Substitutions in a minibinder against an MmcB family DNA repair protein

Target, an MmcB family DNA repair protein from Bacteroidota (possibly a single domain of it): MFETELDMSLKFEQYLKANFGSTFIKECQGLFGVPDFLFYVKQKKETSVIAFELKLKNWQRAAKQAFRYKMFSNTSYVVLPEATVGNALANIELFQKYNIGLAKFDMNGSFAILFKPKPTLPYSEELNKKVLSSVDFSRKRTRNAGVFFD

Starting minibinder, 74 residues: MVKEIQKRVKPIDDAQTQKELRAAGKDLKKLVDRSVKEVRAEAKKQGKDPSPMVKLLLALLEALQIFIRKLLEN

Structure prediction before any mutation:
Amino acid sequence: MFETELDMSLKFEQYLKANFGSTFIKECQGLFGVPDFLFYVKQKKETSVIAFELKLKNWQRAAKQAFRYKMFSNTSYVVLPEATVGNALANIELFQKYNIGLAKFDMNGSFAILFKPKPTLPYSEELNKKVLSSVDFSRKRTRNAGVFFD
Amino acid sequence: MVKEIQKRVKPIDDAQTQKELRAAGKDLKKLVDRSVKEVRAEAKKQGKDPSPMVKLLLALLEALQIFIRKLLEN
Repeated sequence: MFETELDMSLKFEQYLKANFGSTFIKECQGLFGVPDFLFYVKQKKETSVIAFELKLKNWQRAAKQAFRYKMFSNTSYVVLPEATVGNALANIELFQKYNIGLAKFDMNGSFAILFKPKPTLPYSEELNKKVLSSVDFSRKRTRNAGVFFD
Repeated sequence: MVKEIQKRVKPIDDAQTQKELRAAGKDLKKLVDRSVKEVRAEAKKQGKDPSPMVKLLLALLEALQIFIRKLLEN
């Protein structure tokens, strides 16, 4: 069990680096919310943006935050510990309705997607371009990221 | 303007009922719609090439209009 959101965040960062690569920004400043992680995935000649919102328990707040991140991201996920994800699962229809991903993550580094959202265009092309232009991952590669989109 | 909008976003995140969510969404919609009008007027005053700040603010407000619409569709 994670003691704090910081402990969970540090473990999740290690997990992303080990399994998918380092093409992410922590706590990216958005004017109407700050995703815990903003992950960039190159697919063909396009870059997709995944927002992750980590919470220890409050899935309802996390889902609303993740939904708002779609203003600039292609997909958004709520990530909850194994110990607390059950309440969100009991309300999976809300995740389906808003097309928000749900995943679980535990202290052993086990990650599982429980509901995979359909990728969509960000609500604002300009905000998406700004987020994309603020980083340069030209010398880094993303691995195994198809799991988030297929 | 931005701080006023941020204050109205918090009740959306904190809403525990559909009634609360719709009320918060409608309140935010009123402010955002009014703010869009004000920023568009400022952009018109600046002429053919509004400042980067005005362009960014308008993009944020217009994205927020879409967010609110999708939030309240149900």

The site combined target helices, bearing Gln60, Arg61, Lys64, Gln65, Phe67, Arg68, Met71, Lys97, Tyr98, Glu126, Leu127 and Lys130, with loop residues Gly30, Leu31, Phe32, Tyr123 and Ser124. The binder faced it mainly through helices 1 and 3. All structures and binding effects described here were computed, and none was measured. Each step altered the parent, meaning the best design up to that point, and was compared with it. Residues belong to the binder unless assigned to the target.

Step 1. Ile5Phe + Val9Tyr was predicted to bind far more weakly than the starting design, which remained the parent. In helix 1, Ile5 had rested against target Phe32 and Val9 against target Arg68. With both enlarged to aromatics, the binder could not be placed reliably. Crowding was a plausible cause, but neither substitution could be blamed individually.

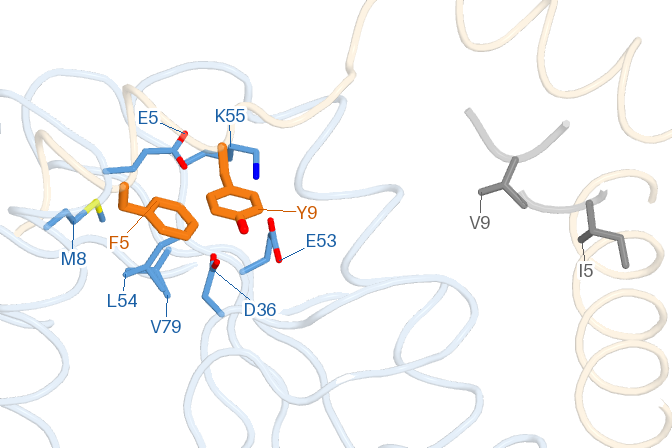
Ile5Phe + Val9Tyr overlaid on the parent's pose near target Glu5, Met8, Asp36, Glu53, Leu54, Lys55 and Val79, with old side chains gray, new ones orange and target residues blue. Dashes in these pictures mark polar contacts in a single prediction; the discussion ignores those that don't recur across predictions.

Step 2. Leu64Met left predicted affinity about the same and was not kept. Leu64, in helix 3, lay against target Phe32 and Met71, whereas methionine retained only Phe32. A flexible hydrophobic chain of similar size apparently served about as well.

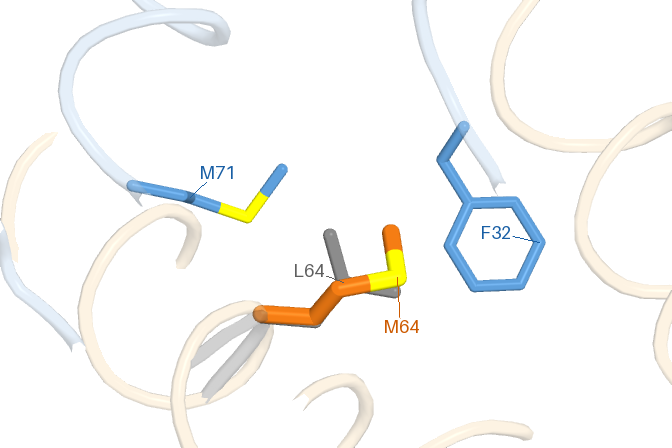
Leu64Met with target Phe32 and Met71.

Step 3. Lys70Arg gave a predicted binder comparable to the parent, which stayed in place. Both side chains reached from helix 3 to target Phe67 and Tyr123, consistent with either long, positively charged residue lying favorably against aromatic rings.

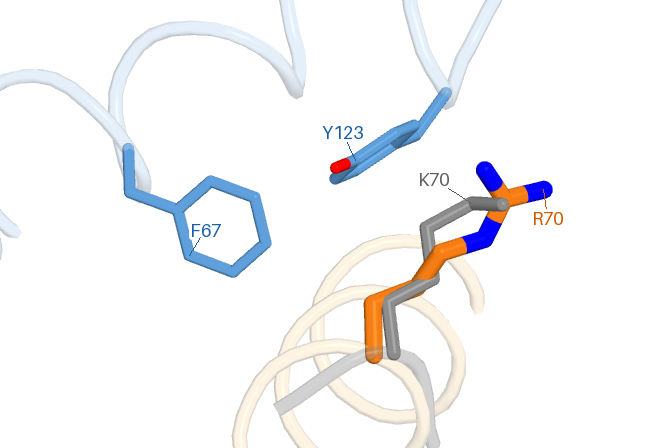
Lys70Arg with target Phe67 and Tyr123.

Step 4. Lys70Glu was predicted to diminish binding sharply and was discarded. The lysine had contacted target Phe67 and Tyr123, but the glutamate variant had no dependable binding mode. Given the tolerance of arginine, the position probably needed positive charge, a long side chain, or both.

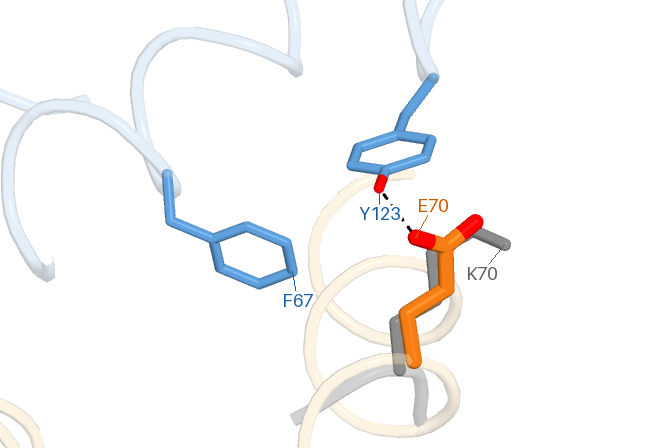
Lys70Glu with target Phe67 and Tyr123.

Step 5. With Asp14Glu + Asn74Gln, predicted affinity hardly moved, and the parent was retained. Glu14 preserved the salt bridge from helix 1 to target Arg61, and Lys10 no longer sat near that like-charged arginine. At the C terminus, Gln74 gave up the contact Asn74 had made with target Lys97. These changes may have been minor or may have offset each other.

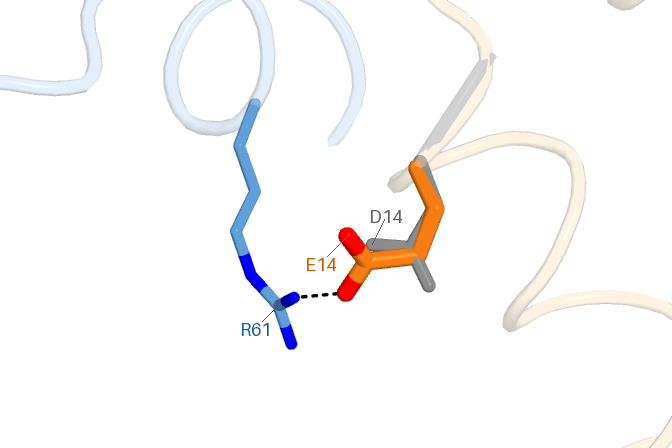
Asp14Glu with target Arg61.

Step 6. Val9Ile was predicted to bind more tightly and became the parent. Valine had contacted target Arg68; isoleucine kept that contact and also reached target Phe32. The extra methylene group likely filled space between helix 1 and the aromatic ring while preserving a compact, branched shape.

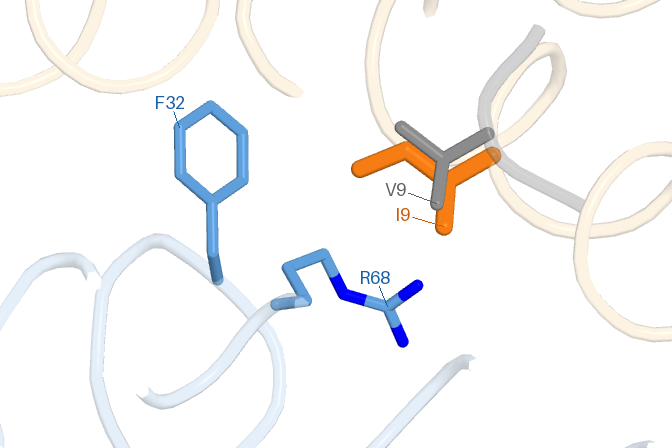
Val9Ile with target Phe32 and Arg68.

Step 7. Ala59Val produced a much poorer predicted binder and was dropped. The alanine methyl group in helix 3 had nestled against target Glu126 and Leu127, and with valine the position of the binder became uncertain. The surfaces probably approached too closely to admit a branched side chain.

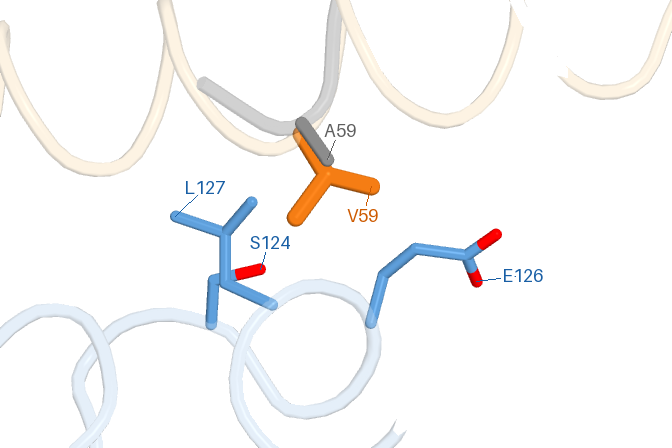
Ala59Val overlaid on the parent's pose, with target Ser124, Glu126 and Leu127.

Step 8. Ala63Ile greatly decreased predicted affinity, so the parent stood. Ala63, one turn further along helix 3, had touched target Met71, while the isoleucine variant yielded no trustworthy complex. Here too, a small residue seemed to let the helix sit close to the target.

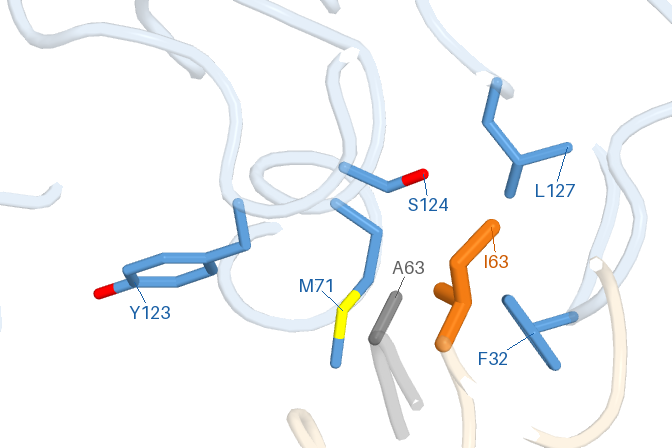
Ala63Ile with target Phe32, Met71, Tyr123, Ser124 and Leu127.

Step 9. Leu21His was predicted to bind much more weakly and was not adopted. In the parent, Leu21 of helix 2 leaned on target Lys64, which histidine only grazed. Asn74 gained a contact with target Tyr98, evidently without compensating. The polar ring may have been a poor partner for the lysine's hydrocarbon stem, or may have disturbed the binder's own core.

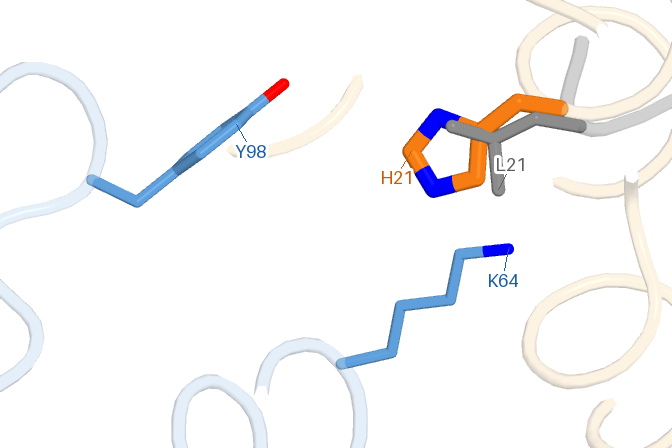
Leu21His with target Lys64 and Tyr98.

Step 10. Arg22Gln was predicted to boost binding and was carried forward. Neither residue at this helix 2 position engaged the target consistently. Elsewhere, Glu73 gained a backbone hydrogen bond with target Lys97, while Asn74 lost its contact there. These distant shifts did not clearly explain the gain, though removing a positive charge might have suited a site rich in lysine and arginine.

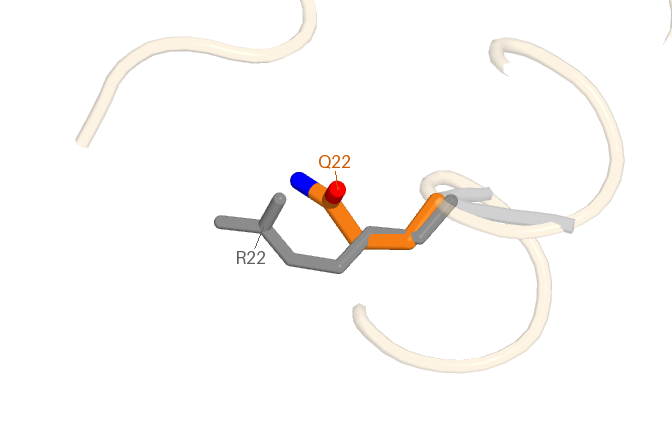
Arg22Gln, with no target residue near enough to be shown.

Step 11. Gln16Lys made no appreciable difference to predicted affinity and was left out. In the loop after helix 1, glutamine and lysine alike only brushed target Gln60. The position was probably peripheral enough to tolerate the added charge.

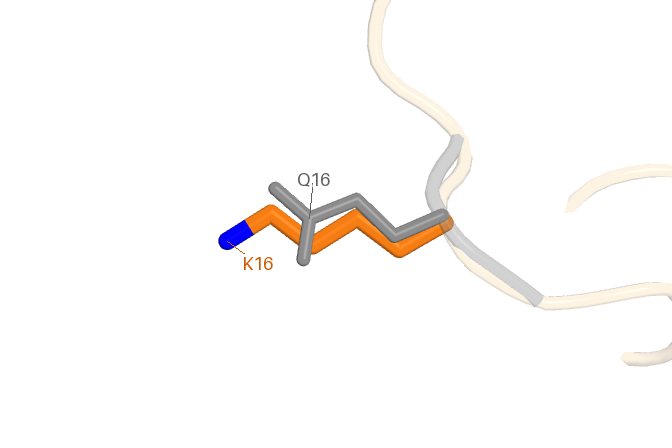
Gln16Lys, with no target residue within drawing range.

Step 12. For Ala15Tyr, predicted affinity fell steeply, and the parent was kept. Ala15, in the same loop, had formed a backbone hydrogen bond with target Lys64; the tyrosine variant could not be positioned with any certainty. Although such a bond needs no particular side chain, a bulky ring could have displaced the loop that presented it.

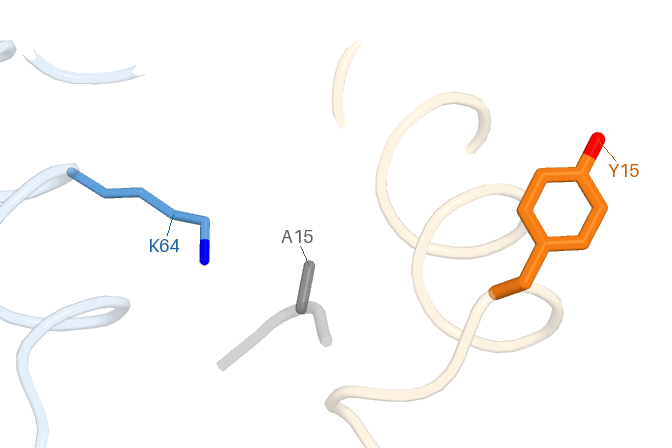
Ala15Tyr overlaid on the parent's pose, with target Lys64.

Step 13. Ala59Leu was a far poorer predicted binder and was set aside. The close fit of alanine against target Glu126 and Leu127 again gave way to an ill-defined complex. Leucine favors helices more than valine does, so their shared result pointed to size as the likelier problem.

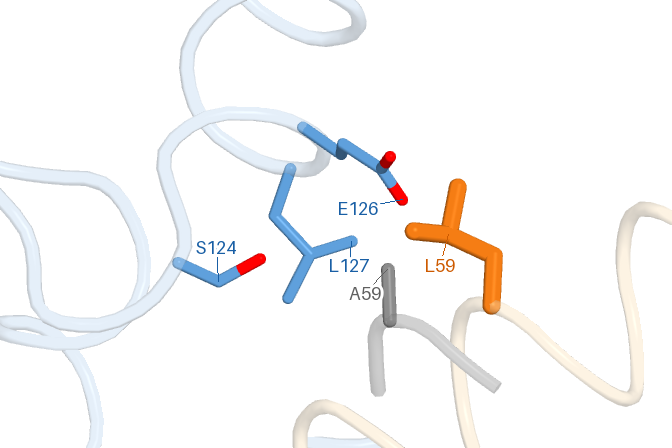
Ala59Leu with target Ser124, Glu126 and Leu127.

Step 14. Gln65Glu was predicted to bind about as tightly as the parent and did not replace it. Neither side chain at this helix 3 position made a lasting contact with the target. Making the binder more negative was therefore not enough in itself to improve the prediction.

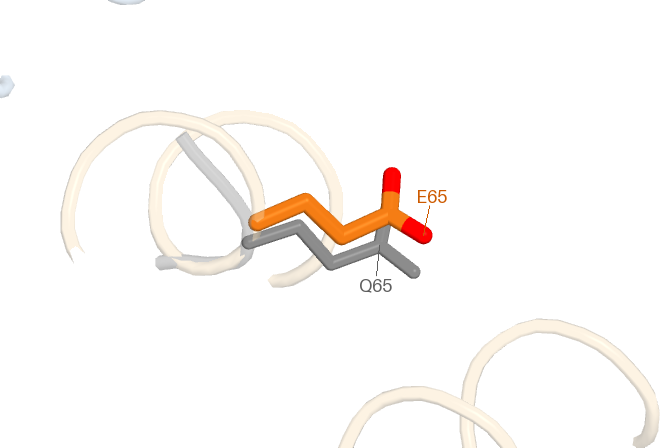
Gln65Glu, with no target residue close enough to appear.

Step 15. Asp14Glu, now on its own, left predicted affinity essentially unchanged and was not retained. This time the salt bridge to target Arg61 gave way to glancing contacts with target Arg61 and Lys64, and Lys10 again ceased to lie near the arginine. Either the bridge contributed little, or relief of that repulsion balanced its loss.

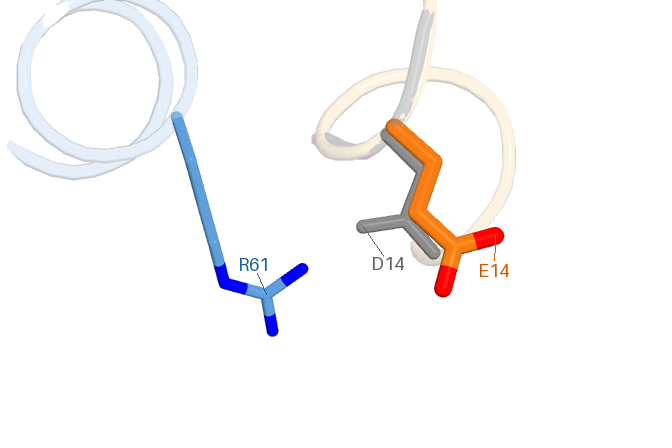
Asp14Glu with target Arg61.

Step 16. Asp13Ala was predicted to diminish binding severely and was rejected. From helix 1, Asp13 had lain against target Arg61 and formed a salt bridge with target Arg68. Without its carboxylate, no convincing bound arrangement emerged, suggesting that this acid anchored the binder at the basic patch.

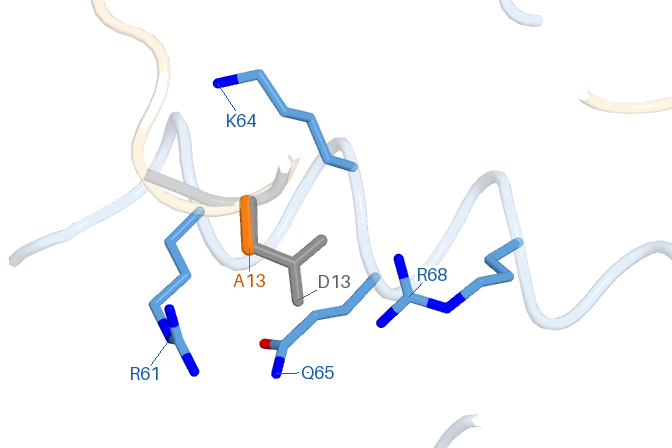
Asp13Ala overlaid on the parent's pose, with target Arg61, Lys64, Gln65 and Arg68.

Step 17. Gln6Glu + Met53Glu increased predicted affinity, and the variant became the parent. Glu6 in helix 1 touched target Phe32, as glutamine had, while position 53 in helix 3 made no persistent target contact before or after. Leu61 gained a contact with target Phe32, and Glu73 lost its backbone hydrogen bond with target Lys97. Better packing or charge complementarity might have contributed, but the effects of the two substitutions could not be separated.

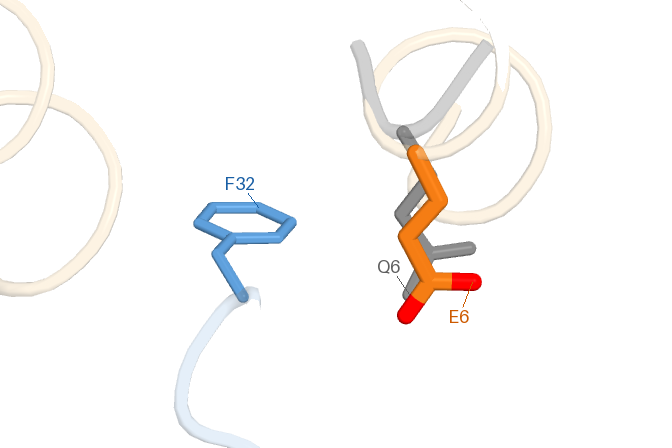
Gln6Glu with target Phe32.

Step 18. Phe67Glu was predicted to bind far more weakly, and the parent was unchanged. Phe67 of helix 3 had been surrounded by target Phe67, Arg68, Met71 and Tyr123. The glutamate variant lacked a well-defined placement, probably because it removed a broad hydrophobic surface and put a charge among largely nonpolar neighbors.

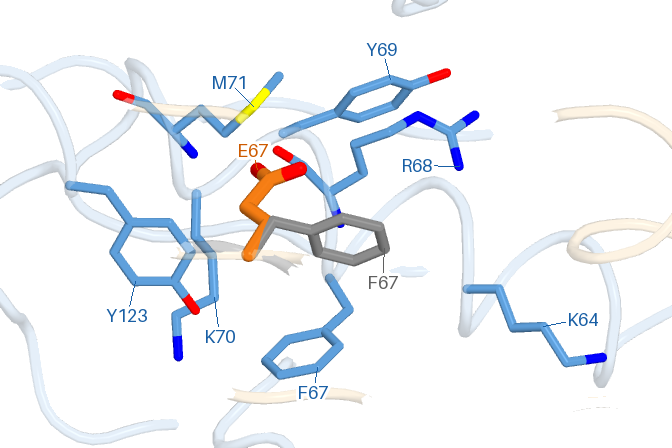
Phe67Glu overlaid on the parent's pose, with target Lys64, Phe67, Arg68, Tyr69, Lys70, Met71 and Tyr123.

Step 19. Ile66Tyr caused a large decrease in predicted affinity and was not kept. Tyrosine preserved the helix 3 contact with target Tyr123, but other contacts shifted. Leu21 parted from target Lys64, Leu64 from target Met71, and Lys70 exchanged target Tyr123 for target Phe67. Binder Phe67 newly touched target Lys70, and Ile12 gained a backbone hydrogen bond with target Lys64. The larger ring may have pushed the binder into a less favorable fit.

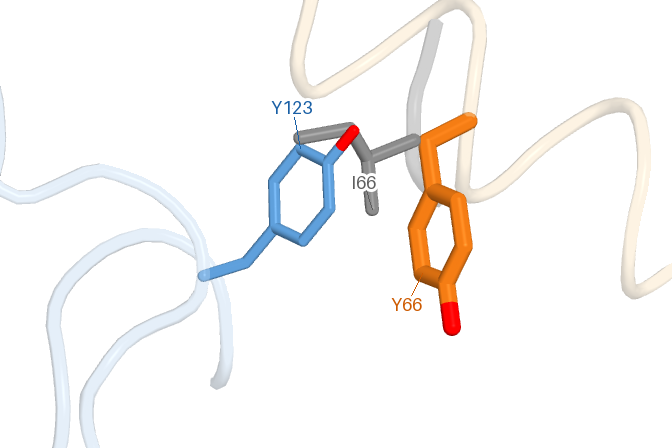
Ile66Tyr with target Tyr123.

The best design came from step 17 and carried Gln6Glu + Val9Ile + Arg22Gln + Met53Glu. It was predicted to bind far more tightly than the starting design, and its interface was modelled with confidence.

Final minibinder: MVKEIEKRIKPIDDAQTQKELQAAGKDLKKLVDRSVKEVRAEAKKQGKDPSPEVKLLLALLEALQIFIRKLLEN

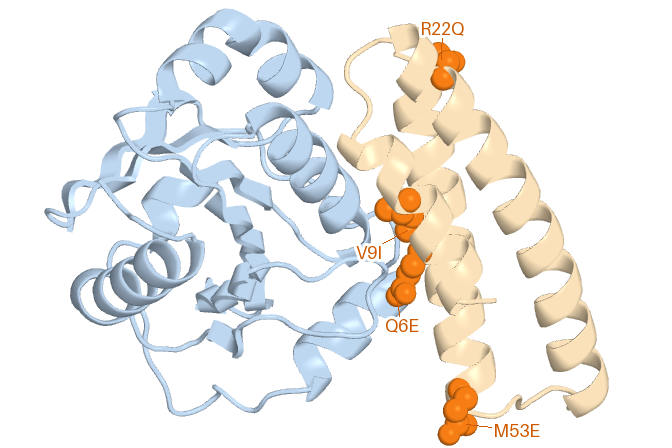
The final complex, with the target pale blue, the binder pale orange and side chains that differ from the start as orange spheres.

Overall, the predictions favored a close hydrophobic fit next to a charged anchor. Phe67 occupied the patch formed by target Phe67, Arg68, Met71 and Tyr123. Ile5, Ile9, Leu60, Leu61 and Leu64 gathered around target Phe32, with isoleucine preferred to valine at position 9 and methionine tolerated at 64. On the basic side of the site, the predictions favored an acid at 13 to pair with target Arg68 and leucine at 21 against target Lys64, while either acid served at 14. Beside target Tyr123, they favored isoleucine at 66 and a long, positive side chain at 70.

The changes to avoid, on these predictions, were enlarging the alanines at 15, 59 and 63, placing glutamate at 67 or 70, removing the acid at 13, and introducing histidine at 21, tyrosine at 66, or aromatics at 5 and 9 together. Glutamine at 22 and the paired glutamates at 6 and 53 were also favored, possibly because a less positive binder suited this basic site, although the neutral results at 16 and 65 argued against net charge as a general rule.